# Designing a nanobody against a bacterial NAD(P)H-binding protein

The target is a bacterial NAD(P)H-binding protein, or possibly one domain of it: MTIAVTAVTGQLGGAIAEALIAMNTGETIIGLARSPAKAKELGIDVRPGDYDDAGQLRASLAGVDTLLLVSGMAAPEDRIGQHRNVINAAKAAGVKKIVYTSVQGAEQGTAFSPIIQSNRQTEADVRDSGLDWVIGRNGIYIEPDVEYIDSYRKARRDRQLRRRWTLRLYHPS

The starting nanobody, numbered sequentially along its chain, is: EVQLVESGGGVVQPGGSLRLSCVASRITLKGSVVAWYRQTPGNQRDWLATIARAGIPFYADSVKGRFTVSRDNAKNTVYLQMNSLRPEDTALYYCRDFKHGYWGQGTLVTVSS

Here is the predicted structure of the unmutated complex.
């Protein structure tokens, strides 16, 4: 079974790939990145994965069983379309399951609400994709919960996981 | 001459706490992926926790909420804080550095009444 992680040159995508490699589960881990050469220190197969290039995405997802879609950093209105390109490419490539790293937060009434709203649209798009799915929602201070990664490996009949996650970002001051 | 050395293991009662250390010599752990594992006789090593290069921690379900991995770059050390220890946590505990591929020798943790 092959698991692909998107955006592996990013902080979160890179960290997820590193954790999956350390878990040593016997699954093949590949990465997708806009500039694969920047991720060579991961020591895995990293394929082109520009969210704006649907043909490239489809080619890079060949042989992938499970895709972990890391939320992009584009503006909310552009981000939805970028994620749709990835979801559609995964469907076309024969991917069976998609895991989406979404964000916890209030859909209205905060400075983060526009970003939260775009992530909720991507959640809906994932649910409507016809693929098996898992959606994780992470907080601003997130302790990455490998449980959502580990849980989707174990779950055969995927359901929305109602979990609170906290990501702790260690930031150099 | 390059070594990873685990320490902090010992005998503790159920519900107790221990802090394990993984100290590197001749190499730096700053910017490295470091992971903790444990092993019981006759079994494969079980992954427990990883601290990514960016400092983001990840945990196995079996230890989430009880164990905390952290890094002190000034001491060239990665820690595993283990709380609420249970008899099933009895094992030999290892750290691994992924930048250089080294393992430590292991430190024994025994949880018994």
């Amino acid at each position: 079974m092959t698991i692909a992680v998107t955006a592996v040159t990013g902080q979160l995508g890179g960290a997820i790939a590193e954790a999956l490699i350390a878990m040593n589960t016997g699954e093949t881990i590949i990465g997708l990145a806009r500039s694969p050469a920047k991720a060579k220190e991961l020591g895995i197969d990293v394929r082109p994965g520009d969210y704006d290039d649907a043909g490239q995405l489809r080619a890079s997802l060949a042989g992938v069983d499970t895709l972990l879609l890391v939320s992009g950093m584009a503006a909310p209105e552009d981000r939805i379309g970028q994620h749709r390109n990835v979801i559609n490419a995964a469907k076309a490539a024969g991917v069976k399951k998609i895991v989406y790293t979404s964000v916890q937060g209030a859909e209205q009434g905060t400075a983060f609400s526009p970003i939260i709203q775009s992530n909720r649209q991507t959640e809906a798009d994932v649910r409507d994709s016809g693929l098996d799915w898992v959606i994780g929602r992470n907080g601003i201070y997130i302790e990455p919960d490998v449980e959502y990664i580990d849980s989707y490996r174990k779950a055969r009949r995927d359901r929305q996981l109602r979990r609170r996650w906290t990501l702790r970002l260690y930031h150099p001051s | 001459e390059v070594q990873l050395v685990e320490s902090g293991g010992g005998v503790v009662q159920p519900g107790g706490s221990l802090r394990l250390s993984c100290v590197a010599s001749r190499i730096t752990l700053k910017g490295s992926v470091v992971a903790w594992y444990r092993q019981t006789p006759g079994n494969q090593r079980d992954w427990l926790a990883t601290i990514a290069r960016a400092g983001i921690p990840f945990y196995a379900d079996s230890v989430k909420g009880r164990f905390t991995v952290s890094r002190d770059n000034a001491k060239n050390t990665v820690y595993l804080q283990m709380n609420s220890l249970r008899p099933e946590d009895t094992a030999l505990y290892y750290c691994r550095d992924f930048k250089h591929g080294y393992w430590g020798q292991g430190t024994l943790v025994t949880v018994s009444s």

Every structure and binding outcome here is a computed prediction rather than a measurement.

Round 1. We begin with Arg53Tyr/Ile56Met/Phe58Tyr in the binder's CDR2, and predicted binding is far weaker. In the starting design, Arg53 forms salt bridges with target Glu18 and Glu41, while Ile56 rests on target Ala15 and Phe58 covers target Ala15, Ile16 and Ala19. Tyrosine cannot supply arginine's charge, a plausible cost, but the variant has no reliable pose to inspect. The starting design remains the current lead.

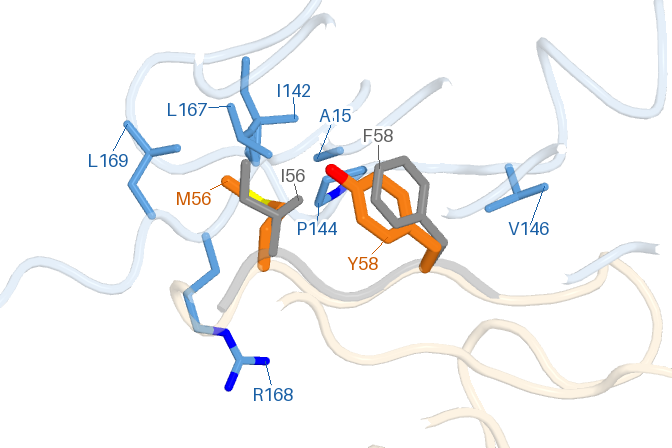
Phe58Tyr and Ile56Met are overlaid on the earlier pose near target Ala15, Ile142 and Val146, with old side chains gray, new ones orange and target residues blue. Only one of the repeated predictions is pictured each time, with dashes for its possible hydrogen bonds; a bond that most other predictions lack is treated as absent in the text.

Round 2. With Arg53Asn/Phe58Gly/Tyr59Phe, predicted affinity falls sharply. Binder Tyr59 has no steady contact to lose, so suspicion rests on the other two mutations: asparagine is short and neutral, and glycine removes the ring that lies against the target helix. The variant cannot be placed with confidence, so this remains an inference.

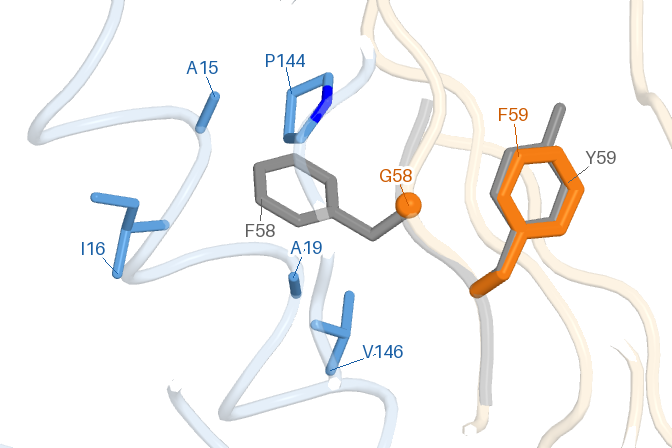
Phe58Gly and Tyr59Phe are laid onto the earlier pose beside target Ala15, Ile16 and Ala19.

Round 3. Arg53Asn/Gly55Lys/Pro57Leu is expected to be a much weaker binder. The charge facing target Glu18 and Glu41 is removed again. Binder Gly55 and Pro57 make no stable contacts, although replacing glycine and proline can reshape a loop. No dependable pose emerges to distinguish these possibilities.

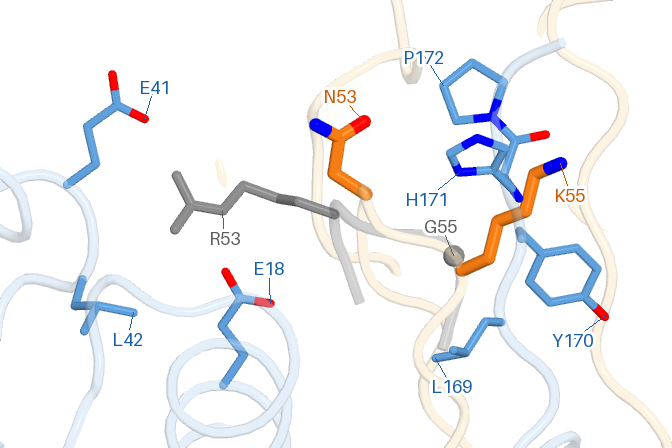
Arg53Asn and Gly55Lys appear on the earlier pose with target Glu18, Glu41 and Tyr170.

Round 4. Next comes Thr50Ala/Ala54Leu/Ile56Leu, and predicted binding is greatly reduced. In the current lead, these CDR2 residues meet target Ala22, Gln11 and Ala15, respectively. The variant's placement is uncertain even with Arg53 intact, which suggests that the fit of these uncharged side chains also matters.

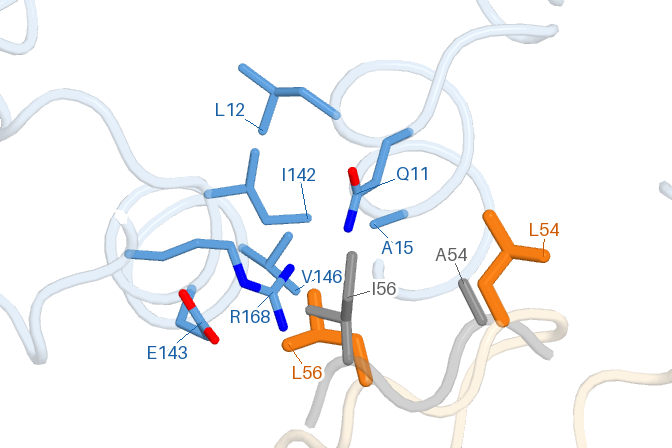
Ile56Leu and Ala54Leu are shown with target Gln11, Leu12 and Ala15.

Round 5. For Arg53Met/Phe58Trp/Tyr59Asp, the predicted effect is strongly negative. Methionine cannot form the salt bridges to target Glu18 and Glu41, tryptophan may crowd the helix around target Ala19, and aspartate adds a negative charge at a position without steady contacts. With no trustworthy pose, we cannot apportion the loss.

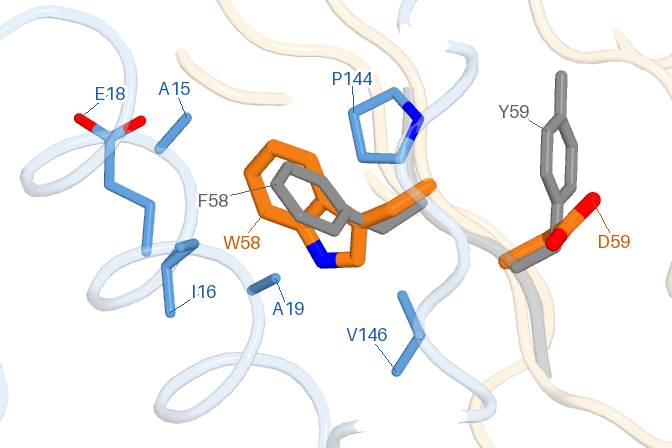
Phe58Trp and Tyr59Asp are superimposed on the earlier pose near target Ala15, Ile16 and Ala19.

Round 6. The single mutation Pro57Val improves predicted binding. Where proline has no lasting contact, valine just grazes target Trp165. The pose also shifts, and binder Thr50 gains packing against target Ala19. So faint a touch seems insufficient by itself, and releasing proline's backbone constraint may let CDR2 settle more favorably. This variant becomes the current lead.

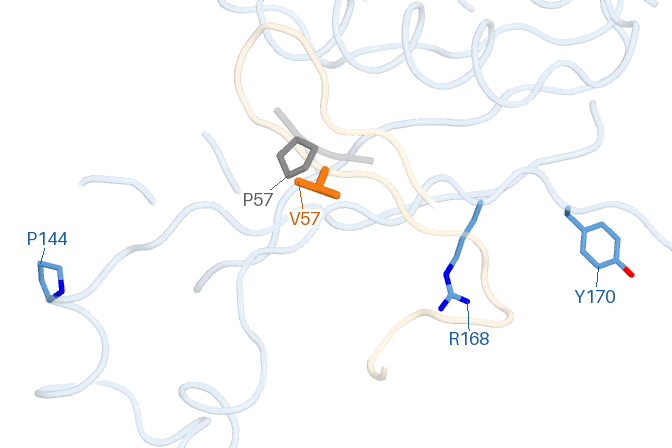
Pro57Val is shown with target Pro144, Arg168 and Tyr170.

Round 7. On that background, Ala52Ser/Ala54Arg/Val57Leu makes predicted binding much weaker. Binder positions 52 and 54 still meet target Ala15 and Gln11, and position 57 now brushes target Pro144 and Asp145 instead of Trp165. As the binder moves, its Trp47 gains target Val146 and its Ile56 gains target Gln11. However, Thr50 leaves target Ala19 and Ala22, and Arg53 loses its backbone hydrogen bond to target Glu18. Those losses probably outweigh the gains.

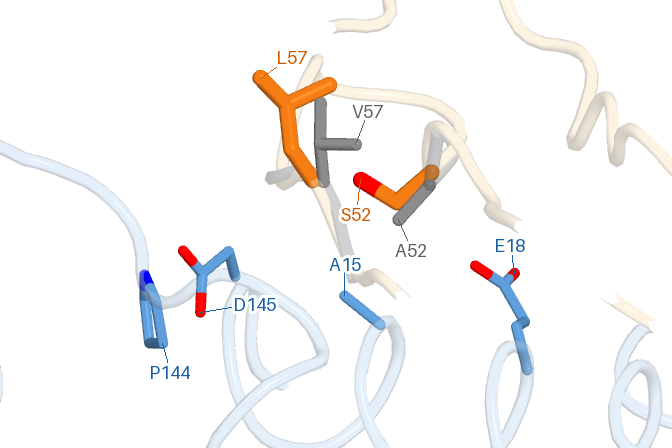
Val57Leu and Ala52Ser appear near target Ala15, Pro144 and Asp145, with the old binder laid onto the new pose.

Round 8. Val33Ala/Ala54Tyr/Gly55Tyr brings a large fall in predicted affinity. Binder position 33, in CDR1, stays against target Glu18, position 54 stays against target Gln11, and Tyr55 newly reaches target Tyr170. These contacts do not explain the fall. The pose shifts, and two adjacent bulky rings may strain the loop.

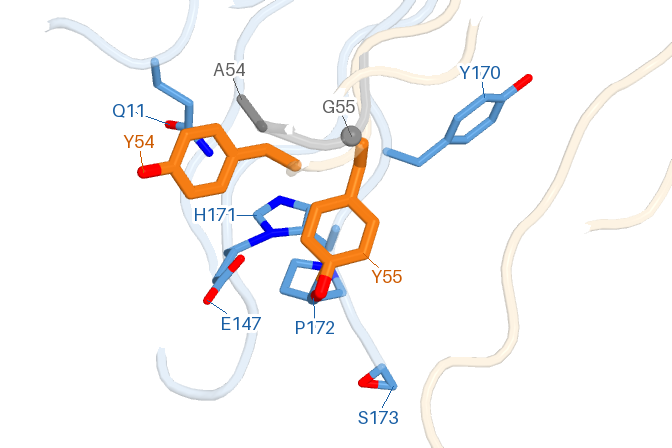
Gly55Tyr and Ala54Tyr appear near target Gln11 and Tyr170, with the old binder overlaid on the new pose.

Round 9. With Val33Ala/Ile56Tyr/Tyr59Val, predicted affinity rises. Binder Ile56 contacts target Leu12, Ala15 and Trp165; tyrosine keeps the first two and exchanges Trp165 for Gln11 and Ile142. Ala33 still meets target Glu18. Of Tyr59's light contacts with target Arg164, Trp165 and Thr166, valine retains only the last, and the shifted pose takes Thr50 off target Ala22. The broader reach of Tyr56 is an appealing explanation, but no mutation is tested alone. All three join Val57 in the current lead.

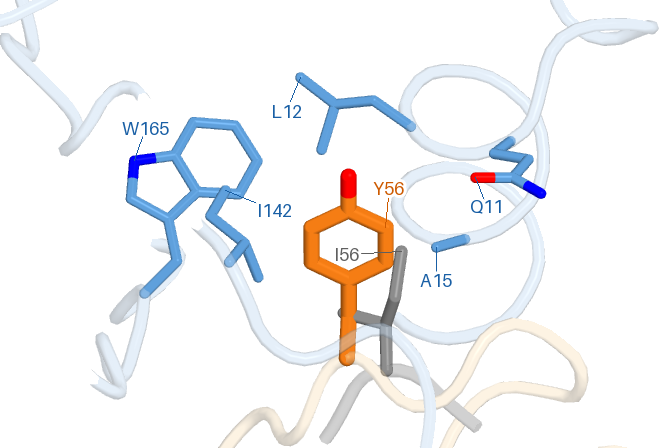
Ile56Tyr is shown among target Gln11, Leu12, Ala15, Ile142 and Trp165.

Round 10. Gly55Ala reduces predicted binding. The glycine's glancing contact with target Glu143 disappears, the pose moves, and binder Phe58 loses its packing against target Leu167. Since only a methyl group is added, the loop may depend on glycine's small size or backbone freedom. Gly55 stays.

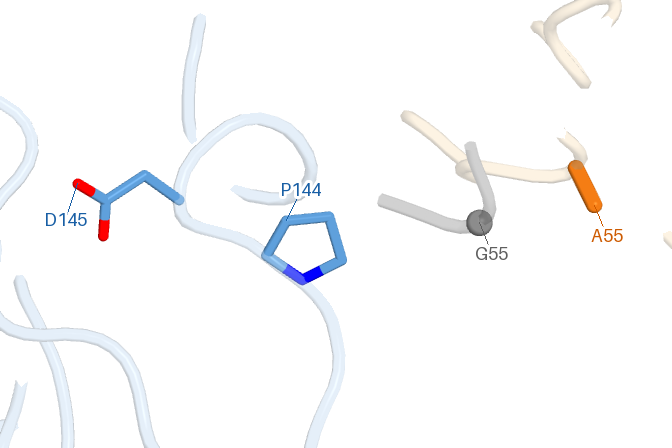
Gly55Ala is shown beside target Pro144 and Asp145.

Round 11. Val57Pro restores the original residue, and the predicted effect is negative. Light contacts with target Arg164 and Trp165 give way to an equally light one with Val146. Binder Tyr56 picks up target Glu143 in the altered pose, apparently without compensating. Valine is thus favored over proline in two backgrounds, consistent with an effect on the backbone.

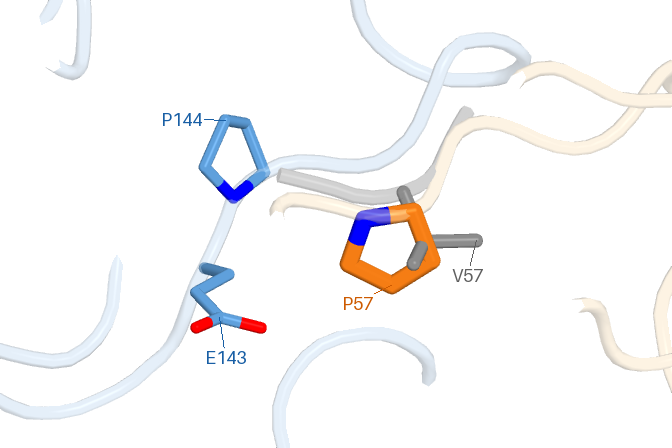
Val57Pro appears near target Glu143 and Pro144, with the old binder placed on the new pose.

Round 12. The Phe58Val variant is expected to be a far weaker binder. In the current lead, the phenylalanine ring spans target Ala15, Ile16 and Ala19 on the helix and Trp165 and Leu167 on a loop. Valine reaches only Ala19, which binder Thr50 loses as the pose shifts. Although hydrophobic, valine seems too small to bridge these surfaces.

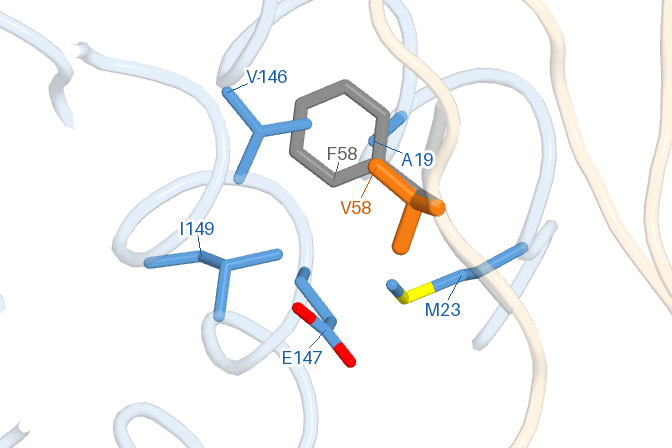
Phe58Val appears near target Ala19, Met23 and Val146, with the old binder superimposed on the new pose.

Round 13. After Ala35Leu/Ala54Leu/Tyr56Phe, predicted binding is greatly reduced. In the current lead, Ala35 of CDR1 skims target Ala22 and Ala54 sits against target Gln11, so leucines may crowd either spot. Phenylalanine also removes the hydroxyl from the ring lying against target Gln11, Leu12, Ala15 and Ile142. No reliable pose is available to settle the cause.

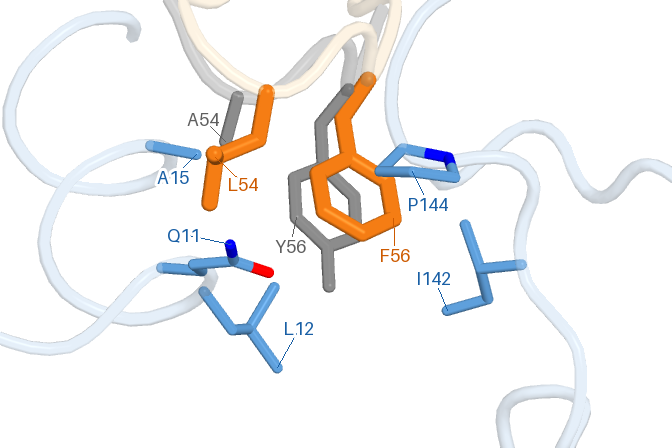
Tyr56Phe and Ala54Leu are laid onto the earlier pose near target Gln11, Leu12 and Ile142.

Round 14. Phe98Gln, in CDR3, leaves predicted binding essentially unchanged. Phenylalanine lies against target Ile21 and Ala22. In a shifted pose, glutamine keeps Ala22, gives up Ile21 and hydrogen-bonds to the backbone of target Glu18. The polar gain may balance the lost packing, and the current lead keeps Phe98.

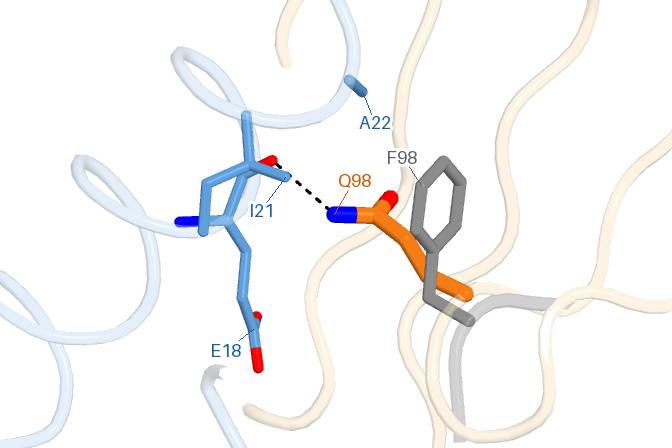
Phe98Gln appears with target Glu18, Ile21 and Ala22, the old binder being laid onto the new pose.

Round 15. With Phe58Trp alone, predicted affinity falls steeply. Phenylalanine fits between the target's helix and its Trp165 and Leu167, whereas the tryptophan variant has no convincing placement. The larger ring probably does not fit. Together with the valine result, this suggests a narrow preference for size and shape.

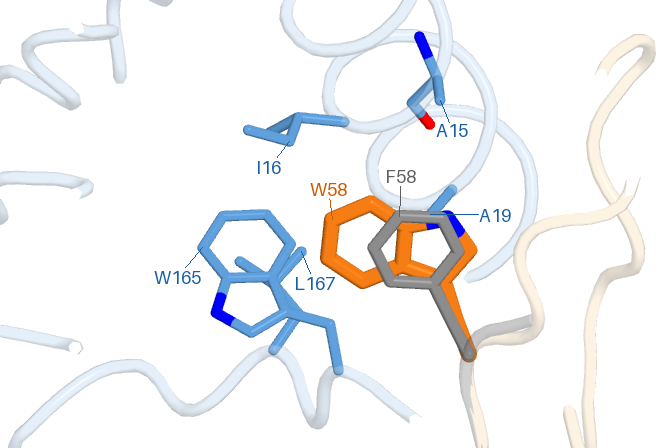
Phe58Trp is overlaid on the earlier pose among target Ala15, Ile16, Ala19, Trp165 and Leu167.

Round 16. Arg53Lys/Gly55Tyr/Tyr56Asp gives much weaker predicted binding. Lysine keeps the charge facing target Glu18 and Glu41 but lacks arginine's broad hydrogen-bonding tip. Tyrosine replaces the flexible glycine, and aspartate puts a charge where a ring meets target Leu12 and Ile142. Any of these could hurt, and the pose is too uncertain to say which.

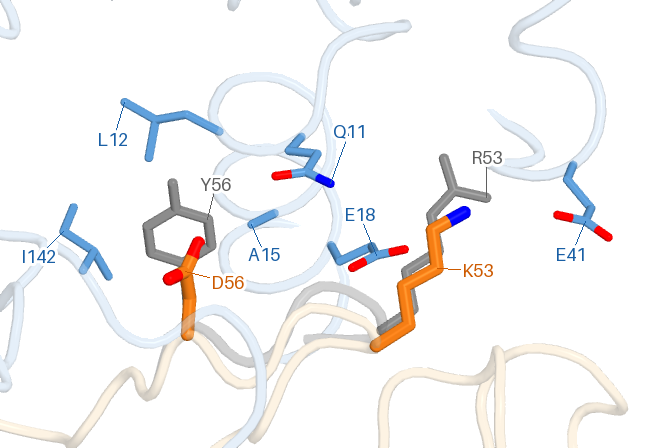
Tyr56Asp and Arg53Lys appear on the earlier pose with target Leu12, Glu18, Glu41 and Ile142.

The best design overall comes from round 9 and carries Val33Ala/Ile56Tyr/Pro57Val/Tyr59Val. Its predicted binding is far stronger than that of the starting nanobody, and its interface is modelled with moderate confidence. Its sequence is: EVQLVESGGGVVQPGGSLRLSCVASRITLKGSAVAWYRQTPGNQRDWLATIARAGYVFVADSVKGRFTVSRDNAKNTVYLQMNSLRPEDTALYYCRDFKHGYWGQGTLVTVSS

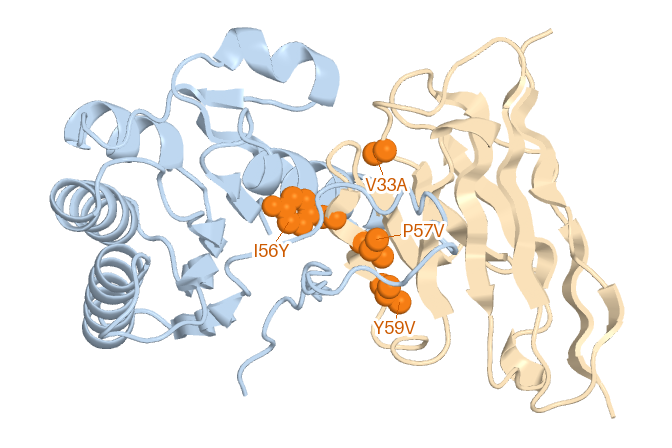
The whole final complex shows the target in pale blue and the binder in pale orange, with side chains that differ from the start as orange spheres.

So what does this target want? The predictions favor a binder that covers the target helix from Gln11 to Met23 and reaches the neighboring loops, mainly through CDR2. The clearest preference is for phenylalanine at binder position 58, bridging helix and loop. Tyrosine at 56 extends that packing, and arginine at 53 pairs with target Glu18 and Glu41, although both positions are tested only in combination with others. Glycine at 55 and valine at 57 are favored despite little contact, probably for the loop shape they allow.

Around this core, the binder's small Ala33, Thr50, Ala52 and Ala54 lie against the helix, and its Trp47 covers target Ala22 and Met23. Framework Tyr37, Lys64 and Asn73 hydrogen-bond to the target's Ala22 backbone, Thr166 and Asp145, respectively. Binder position 98 accepts either phenylalanine or glutamine. The predictions argue against shrinking or enlarging Phe58, adding a side chain at 55 or returning proline to 57. More tentatively, because the evidence comes from combined mutations, they favor keeping Arg53 and avoiding bulk at position 54.